# Editing a minibinder against phosphoribosylanthranilate isomerase

The target is phosphoribosylanthranilate isomerase from Bacillales.

Target sequence: MSNNTLYERFLLLAEDFNRQSDIVPLLYGSLGLEVLTGADTYPEDIDVLVPLAFLQDRWDELRQLIESRGYTLVDLREREFDNGQHKIAFADIEDLEAFAGIRPEEIEEREDGAAKYKLLNLRQYYAVYNRSVLDGYRIGTRNKKDNEKIELIENLLGQ

Starting binder sequence: SERERRLRARYVELYRESKAALERGAPAEELAELGRANLEFAEINPRYSDHQRQYMRGDLEDLLEAESLGAMAFILRKIVRAISASYPSPEELQ

Backbone model:
């Protein structure tokens, strides 16, 4: 599907989550930051946060949904799928409170066409990336560009 | 059954021990021991699926490879929450 951007691909998956699983996924990682800020973060993957149940008791439901869209599970530890063009990875939205003090009700919900999804604001992104740099640990996939992203965020916040 | 009662007793013990260690800021060696004990519990308990066990194995590897005590503590909290999501609170199991 050479005409789809990563963001457009995410929107299609979000519609599926909204309709089939009755959940509103959170767009995370460098793609989410690019959507939020308009700054090019050079995203190569889609990072998504979902309720813990979909990583445990309802994992088969998540796996079947993603695989029905042409992905193959390639890393169970990272909950990472690949469609031959890009990867999509899933992590636990409920980690945000314990990791960075972000309560679920504080996260804004957006609509774009038929898709509903959650997106962190800039200060929330800062809290997550700052904790990741300090602890040497990331929620989601283990990407190596956190320092560059935190510098971008600090500039945007006037810090 | 008797086996289920032993599993419930072990769950309560691990839950309380893990929470106490996290609250007092236990050292890395203790957090690692608790991570292993929680995984061992999940491995022997038929309540958990093979997928749940595989997920927890990944978390234990992350805990053991963590670069900071903060990351270790956070990951142990993840493991404990994953186990307790399938159990009533310790008070209700009493």
């Amino acid at each position: 599907m050479s005409n789809n951007t990563l963001y457009e691909r995410f929107l299609l998956l979000a519609e599926d989550f909204n309709r089939q699983s009755d959940i509103v996924p959170l767009l995370y990682g460098s793609l989410g930051l690019e959507v939020l800020t308009g700054a090019d973060t050079y995203p190569e993957d889609i990072d998504v946060l979902v309720p813990l149940a979909f990583l445990q008791d309802r994992w088969d439901e998540l796996r079947q949904l993603i695989e029905s869209r042409g992905y193959t599970l390639v890393d169970l530890r990272e909950r990472e799928f690949d469609n031959g063009q890009h990867k999509i990875a899933f992590a636990d939205i409920e980690d945000l409170e314990a990791f960075a003090g972000i309560r679920p009700e504080e996260i804004e919900e957006r609509e774009d066409g038929a898709a509903k999804y959650k997106l962190l604001n800039l200060r929330q992104y800062y809290a997550v990336y700052n904790r990741s740099v300090l602890d040497g640990y990331r929620i989601g996939t283990r990407n190596k560009k956190d320092n560059e992203k935190i510098e971008l965020i600090e500039n945007l916040l006037g810090q | 059954s008797e086996r289920e009662r032993r599993l419930r007793a072990r769950y309560v013990e691990l839950y309380r021990e893990s929470k106490a260690a996290l609250e007092r800021g236990a050292p890395a060696e203790e957090l690692a021991e608790l991570g292993r004990a929680n995984l061992e519990f999940a491995e022997i308990n038929p309540r958990y699926s093979d997928h749940q066990r595989q997920y927890m194995r990944g978390d234990l590897e992350d805990l053991l490879e963590a670069e900071s005590l903060g990351a270790m503590a956070f990951i142990l909290r993840k493991i404990v929450r994953a186990i307790s999501a399938s159990y009533p609170s310790p008070e209700e199991l009493q």

All structures and binding outcomes here are computational estimates, and none has been measured.

## Trial 1

Problem: How do the binder edits His51Phe, Tyr55Leu, Glu65Lys and Ser86Val affect the starting complex?

Solution: They are predicted to destabilize it. Binder His51 originally hydrogen-bonds to the backbone of target Leu55, which a phenylalanine side chain cannot do, while binder Tyr55 rests against target Arg79. Losing these contacts may matter, but the variant cannot be placed reliably on the target.

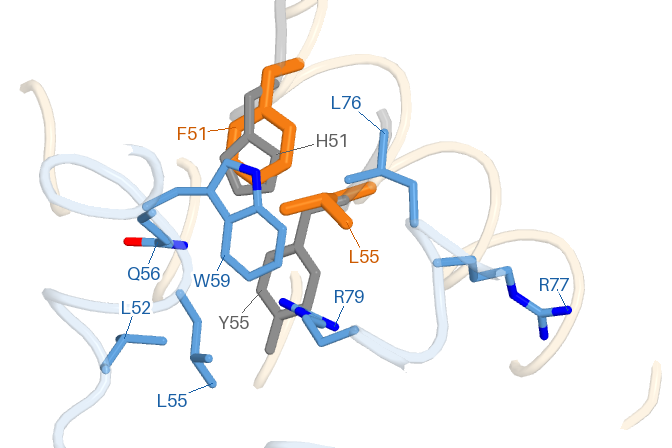
His51Phe and Tyr55Leu, with old side chains gray, new ones orange, and target residues including Leu55, Trp59 and Arg79 blue. Here and below, any dashes link polar atoms that lie close in one sampled model; the text counts only contacts that most of the models share.

## Trial 2

Problem: What do Glu61Leu, Asp62Leu, Glu65Asp and Phe74Trp do to the starting design?

Solution: The prediction is a less stable complex. Binder Glu61 and Asp62 originally form salt bridges with target Arg77, and Asp62 also reaches target Arg142. Leucines cannot pair with these charges, a plausible cost, although the new binding geometry is uncertain.

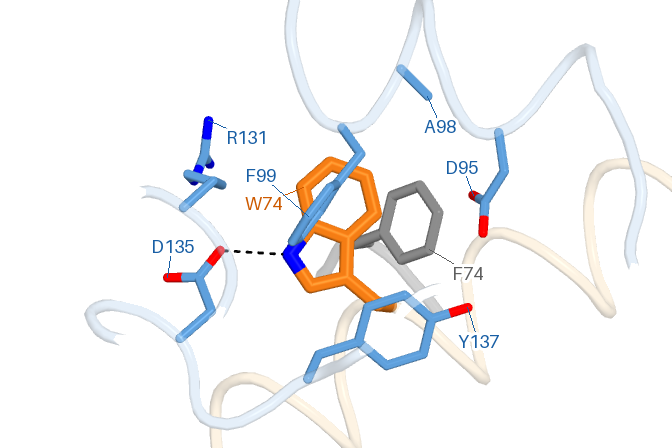
Phe74Trp among target Asp95, Ala98, Phe99 and Tyr137.

## Trial 3

Problem: What follows from Ala71Thr alone?

Solution: It is predicted to destabilize the complex greatly. Ala71, on binder helix 4, sits against target Asp135. The branched threonine may crowd this spot, though no dependable model shows how.

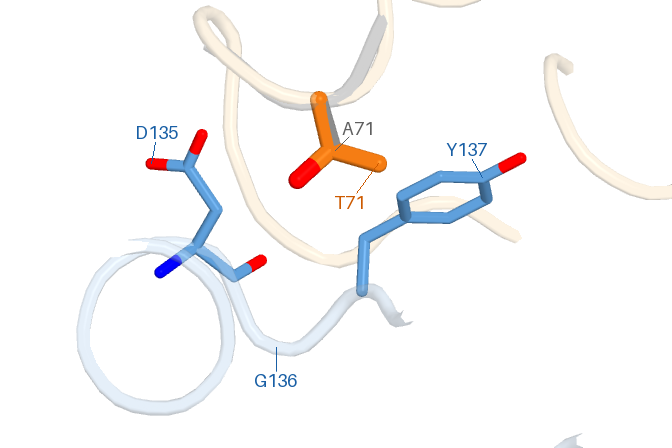
Ala71Thr laid onto the earlier pose, beside target Asp135, Gly136 and Tyr137.

## Trial 4

Problem: How do Gln52His and Phe74Tyr fare together?

Solution: Strong destabilization is predicted. Binder Gln52 originally hydrogen-bonds to target Asp57, and binder Phe74 nestles among target Asp95, Ala98, Phe99 and Tyr137. An added hydroxyl may suit that largely nonpolar patch poorly, but the variant's placement is unclear and either edit could be responsible.

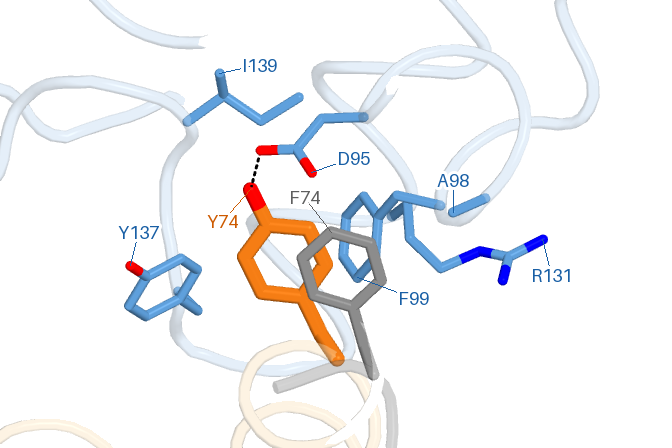
Phe74Tyr with target Asp95, Ala98, Phe99 and Tyr137.

## Trial 5

Problem: What happens with Ala71Phe?

Solution: The edit is predicted to destabilize the complex sharply, leaving no reliable bound arrangement. Since both polar threonine and nonpolar phenylalanine fare badly, size seems a likelier obstacle than polarity beside target Asp135.

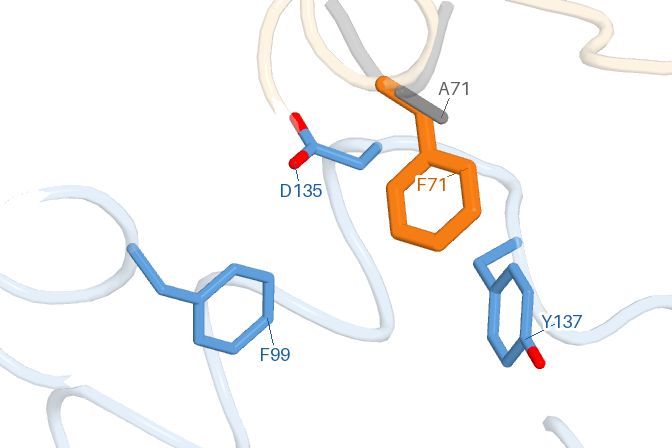
Ala71Phe with target Phe99, Asp135 and Tyr137.

## Trial 6

Problem: What is the effect of Gln54Ser with Lys78Ile?

Solution: The pair is predicted to destabilize the complex, so the start remains the running best. Isoleucine cannot keep binder Lys78's salt bridge to target Asp95, and serine may fall short of target Leu76, which binder Gln54 touches. Without a trustworthy model, both explanations are tentative.

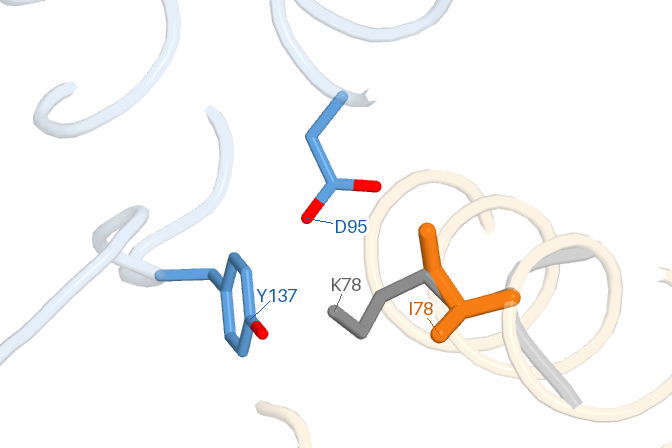
Lys78Ile laid onto the earlier pose, beside target Asp95 and Tyr137.

## Trial 7

Problem: How does the complex respond to Gly58Phe?

Solution: The edit is predicted to stabilize it greatly and enters the running best. Gly58, on binder helix 3, only grazes target Arg77, whereas phenylalanine lies against both target Leu76 and Arg77. The ring probably fills vacant space, burying the leucine and the hydrocarbon stretch of the arginine.

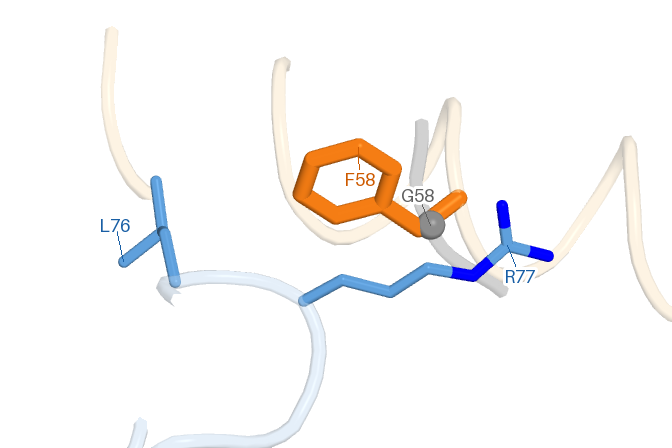
Gly58Phe with target Leu76 and Arg77.

## Trial 8

Problem: With Phe58 in place, what do binder edits Gln54Glu and Arg77Val do?

Solution: They are predicted to stabilize the complex, and both carry forward. Binder Glu54 settles against target Leu76, which the glutamine by now only brushes, and binder Tyr55 gains packing and a hydrogen bond to the backbone at target Arg77. The binder's own residue 77 skims target Ala98 before and after. A closer fit of helix 3 may explain the gain, though neither edit is isolated.

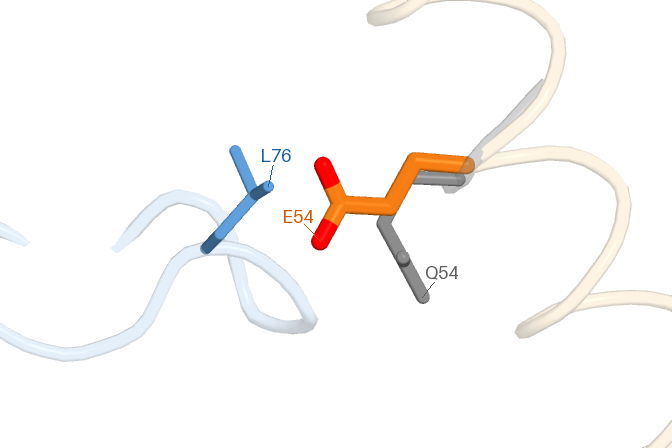
Gln54Glu beside target Leu76.

## Trial 9

Problem: What comes of adding Glu17Leu, Gln52Thr, Asp59Leu and Ile75Val?

Solution: A more stable complex is predicted, and all four join the running best. Binder Thr52 keeps the hydrogen bond to target Asp57 and adds one to target Gln56. Binder Val75 preserves contact with target Tyr137, while neither new leucine steadily touches the target.

Binder Ser49 and His51 gain hydrogen bonds to target Asp57 and Asp60 respectively. His51 gives up those to target Leu55 and Arg79, and binder Tyr55 its bond to target Arg77. The rearranged polar network may fit better, but no single edit can claim the credit.

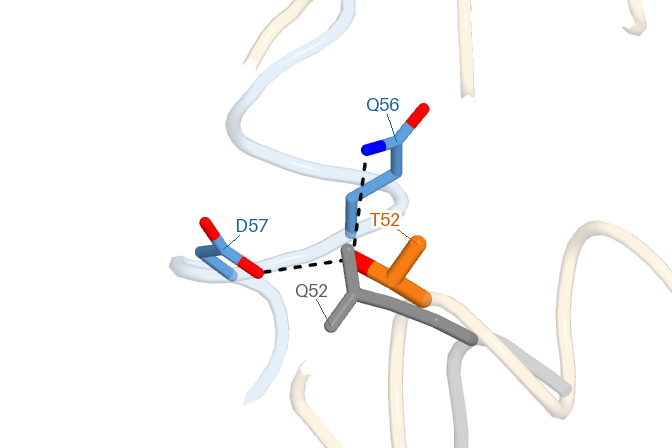
Gln52Thr with target Gln56 and Asp57.

## Trial 10

Problem: How do Glu54Leu, Glu61Trp, Ala71Arg and Ala82Ser fare?

Solution: Together they are predicted to destabilize the complex. In the running best, binder Glu54 and Glu61 form salt bridges with target Arg79 and Arg77 respectively. Their replacements offer only packing, and binder Thr52 loses its hydrogen bond to target Gln56. Lost charge pairing probably contributes, as may bulk at position 71.

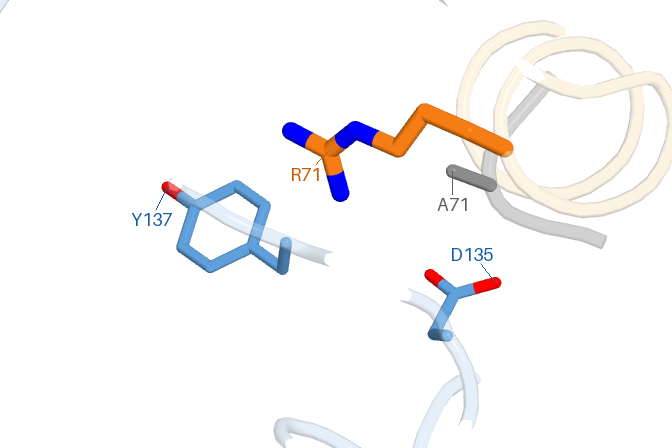
Ala71Arg with target Asp135 and Tyr137.

## Trial 11

Problem: What results from Glu54Asp with Phe74Tyr?

Solution: A large loss of stability is predicted. Binder Asp54 keeps its charge but no longer holds target Leu76 or Arg79, suggesting that reach matters. Binder Tyr74 and Lys78 gain hydrogen bonds to target Asp95 and Tyr137 respectively, yet binder Ser68 and Ala71 lose packing. Both variants containing Tyr74 fare badly, although neither tests it alone.

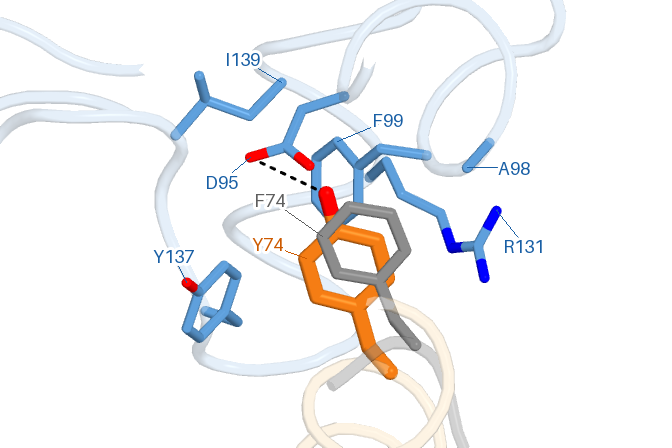
Phe74Tyr amid target Asp95, Ala98, Phe99 and Tyr137.

## Trial 12

Problem: What do Phe58Ile and Asp62Leu do?

Solution: They are predicted to destabilize the complex severely. Binder Ile58 still meets target Leu76 and Arg77, but binder Leu62 cannot form a salt bridge with that arginine, and the bridges from binder Glu54 and Glu61 also vanish. The disrupted charge network is a likely cause, though losing the ring may matter too.

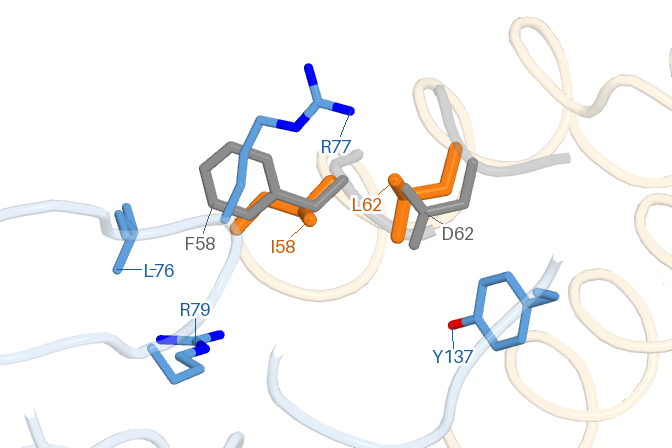
Phe58Ile and Asp62Leu with target Leu76, Arg77, Arg79 and Tyr137.

## Trial 13

Problem: How does Ala71Tyr affect the running best?

Solution: Destabilization of the complex is predicted. The tyrosine touches target Tyr137, as alanine does in the running best, but binder Phe74 and Val75 lose their contact with that residue, and binder Ser68 stops packing against target Asp135. The larger side chain appears to displace its neighbours, consistent with the other edits at 71.

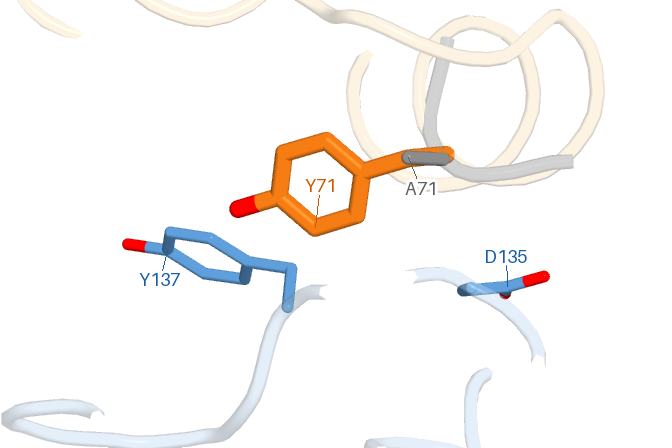
Ala71Tyr beside target Asp135 and Tyr137.

## Trial 14

Problem: What follows from Glu33Ala, His51Asp, Phe74Ala and Ala82Lys?

Solution: The set is predicted to destabilize the complex greatly. Aspartate at binder position 51 could repel target Asp60, the histidine's hydrogen-bond partner, while alanine at 74 removes the ring lying against target Phe99 and Tyr137. These are inferences from the old contacts, as the variant has no well-defined placement.

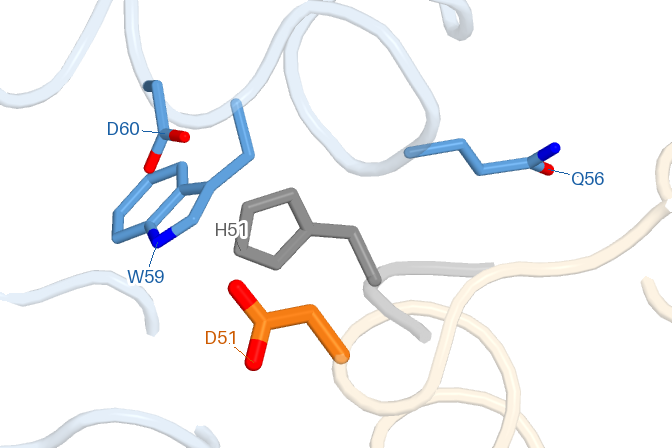
His51Asp laid onto the earlier pose, with target Gln56, Trp59 and Asp60.

## Trial 15

Problem: What happens with Ser49Tyr, Asp62Gln, Glu67Thr and Ala85Val?

Solution: The complex is predicted to be far less stable, and its geometry is unresolved. The edits replace binder Ser49, which hydrogen-bonds to target Asp57, and neutralize binder Asp62, a partner of target Arg77. Binder positions 67 and 85 originally make only glancing contact, so they are less obvious suspects.

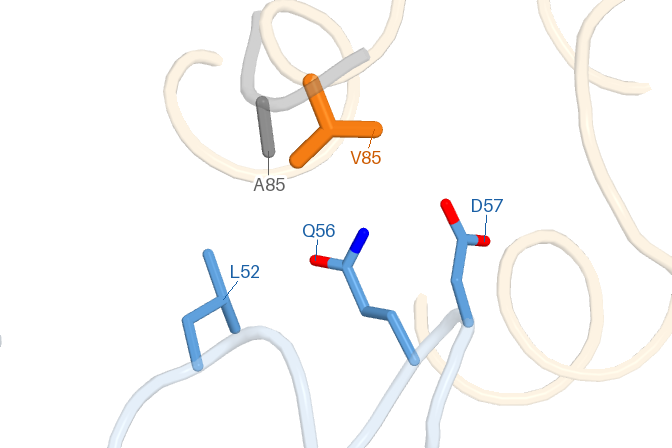
Ala85Val laid onto the earlier pose, near target Leu52, Gln56 and Asp57.

## Trial 16

Problem: What is the effect of Tyr55Phe, Glu65Arg, Lys78Asn and Arg81Glu?

Solution: They are predicted to destabilize the complex strongly. In the running best, binder Glu65 pairs with target Arg77, binder Lys78 with target Asp95, and binder Arg81 with target Asp92 and Asp95. Reversing or removing these charges probably costs attraction and adds repulsion, though the new contacts cannot be modelled reliably.

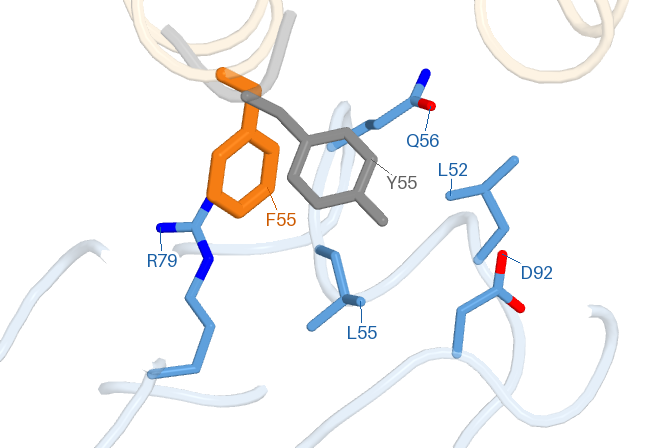
Tyr55Phe laid onto the earlier pose, with target Leu52, Leu55 and Gln56.

## Trial 17

Problem: How do Leu17Glu, Arg47Lys, His51Gln and Thr52Gln fare?

Solution: The prediction is a heavily destabilized complex. Binder Gln51 keeps a hydrogen bond to target Asp60 but loses the histidine's packing against target Gln56, Trp59 and Asp60. Binder Gln52 touches target Gln56 and Asp57 without hydrogen bonding, and binder Ser49 loses its bond too. These losses plausibly explain the result, while contacts reveal nothing about positions 17 and 47.

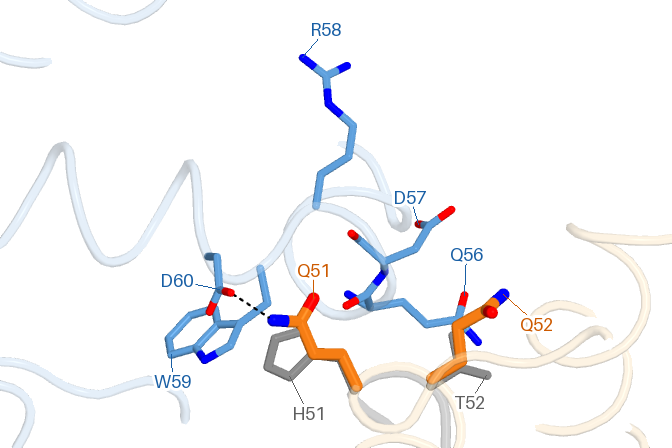
His51Gln and Thr52Gln with target Gln56, Asp57, Trp59 and Asp60.

## What this target wants from a binder

The best design comes from trial 9 and carries Glu17Leu, Gln52Thr, Gln54Glu, Gly58Phe, Asp59Leu, Ile75Val and Arg77Val. Its complex is predicted to be far more stable than the starting one.

Final binder sequence: SERERRLRARYVELYRLSKAALERGAPAEELAELGRANLEFAEINPRYSDHTREYMRFLLEDLLEAESLGAMAFVLVKIVRAISASYPSPEELQ

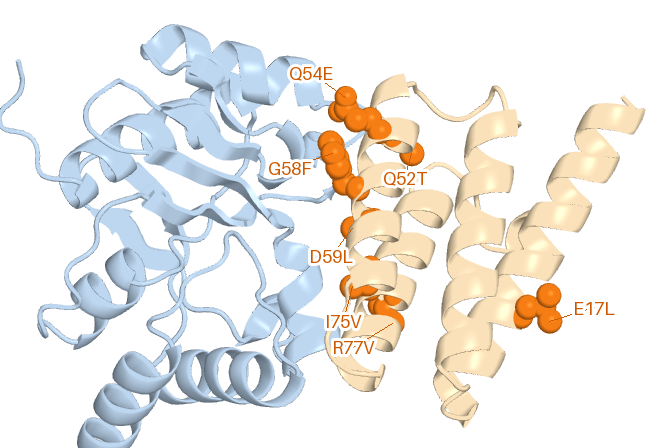
The whole final complex, with the target pale blue, the binder pale orange, and side chains that differ from the start as orange spheres.

On binder helix 3, the predictions favor a large nonpolar side chain at 58 against target Leu76 and Arg77, where phenylalanine gives the only gain traced to a single edit. Around it they favor acids: a long glutamate at 54 for target Arg79, and Glu61, Asp62 and Glu65 for target Arg77. Binder Ser49, His51 and Thr52 supply hydrogen bonds to target Gln56, Asp57 and Asp60, with the rings of binder His51 and Tyr55 adding packing.

On helix 4, they favor a small alanine at 71, nonpolar Phe74 and Val75 against target Tyr137, and positive charges at 78 and 81 facing the acidic patch of target Asp92 and Asp95.

The predictions argue against enlarging binder position 71. Less directly, because those edits come in groups, they also argue against removing or reversing paired charges, shortening residue 54, or replacing His51 or Phe74.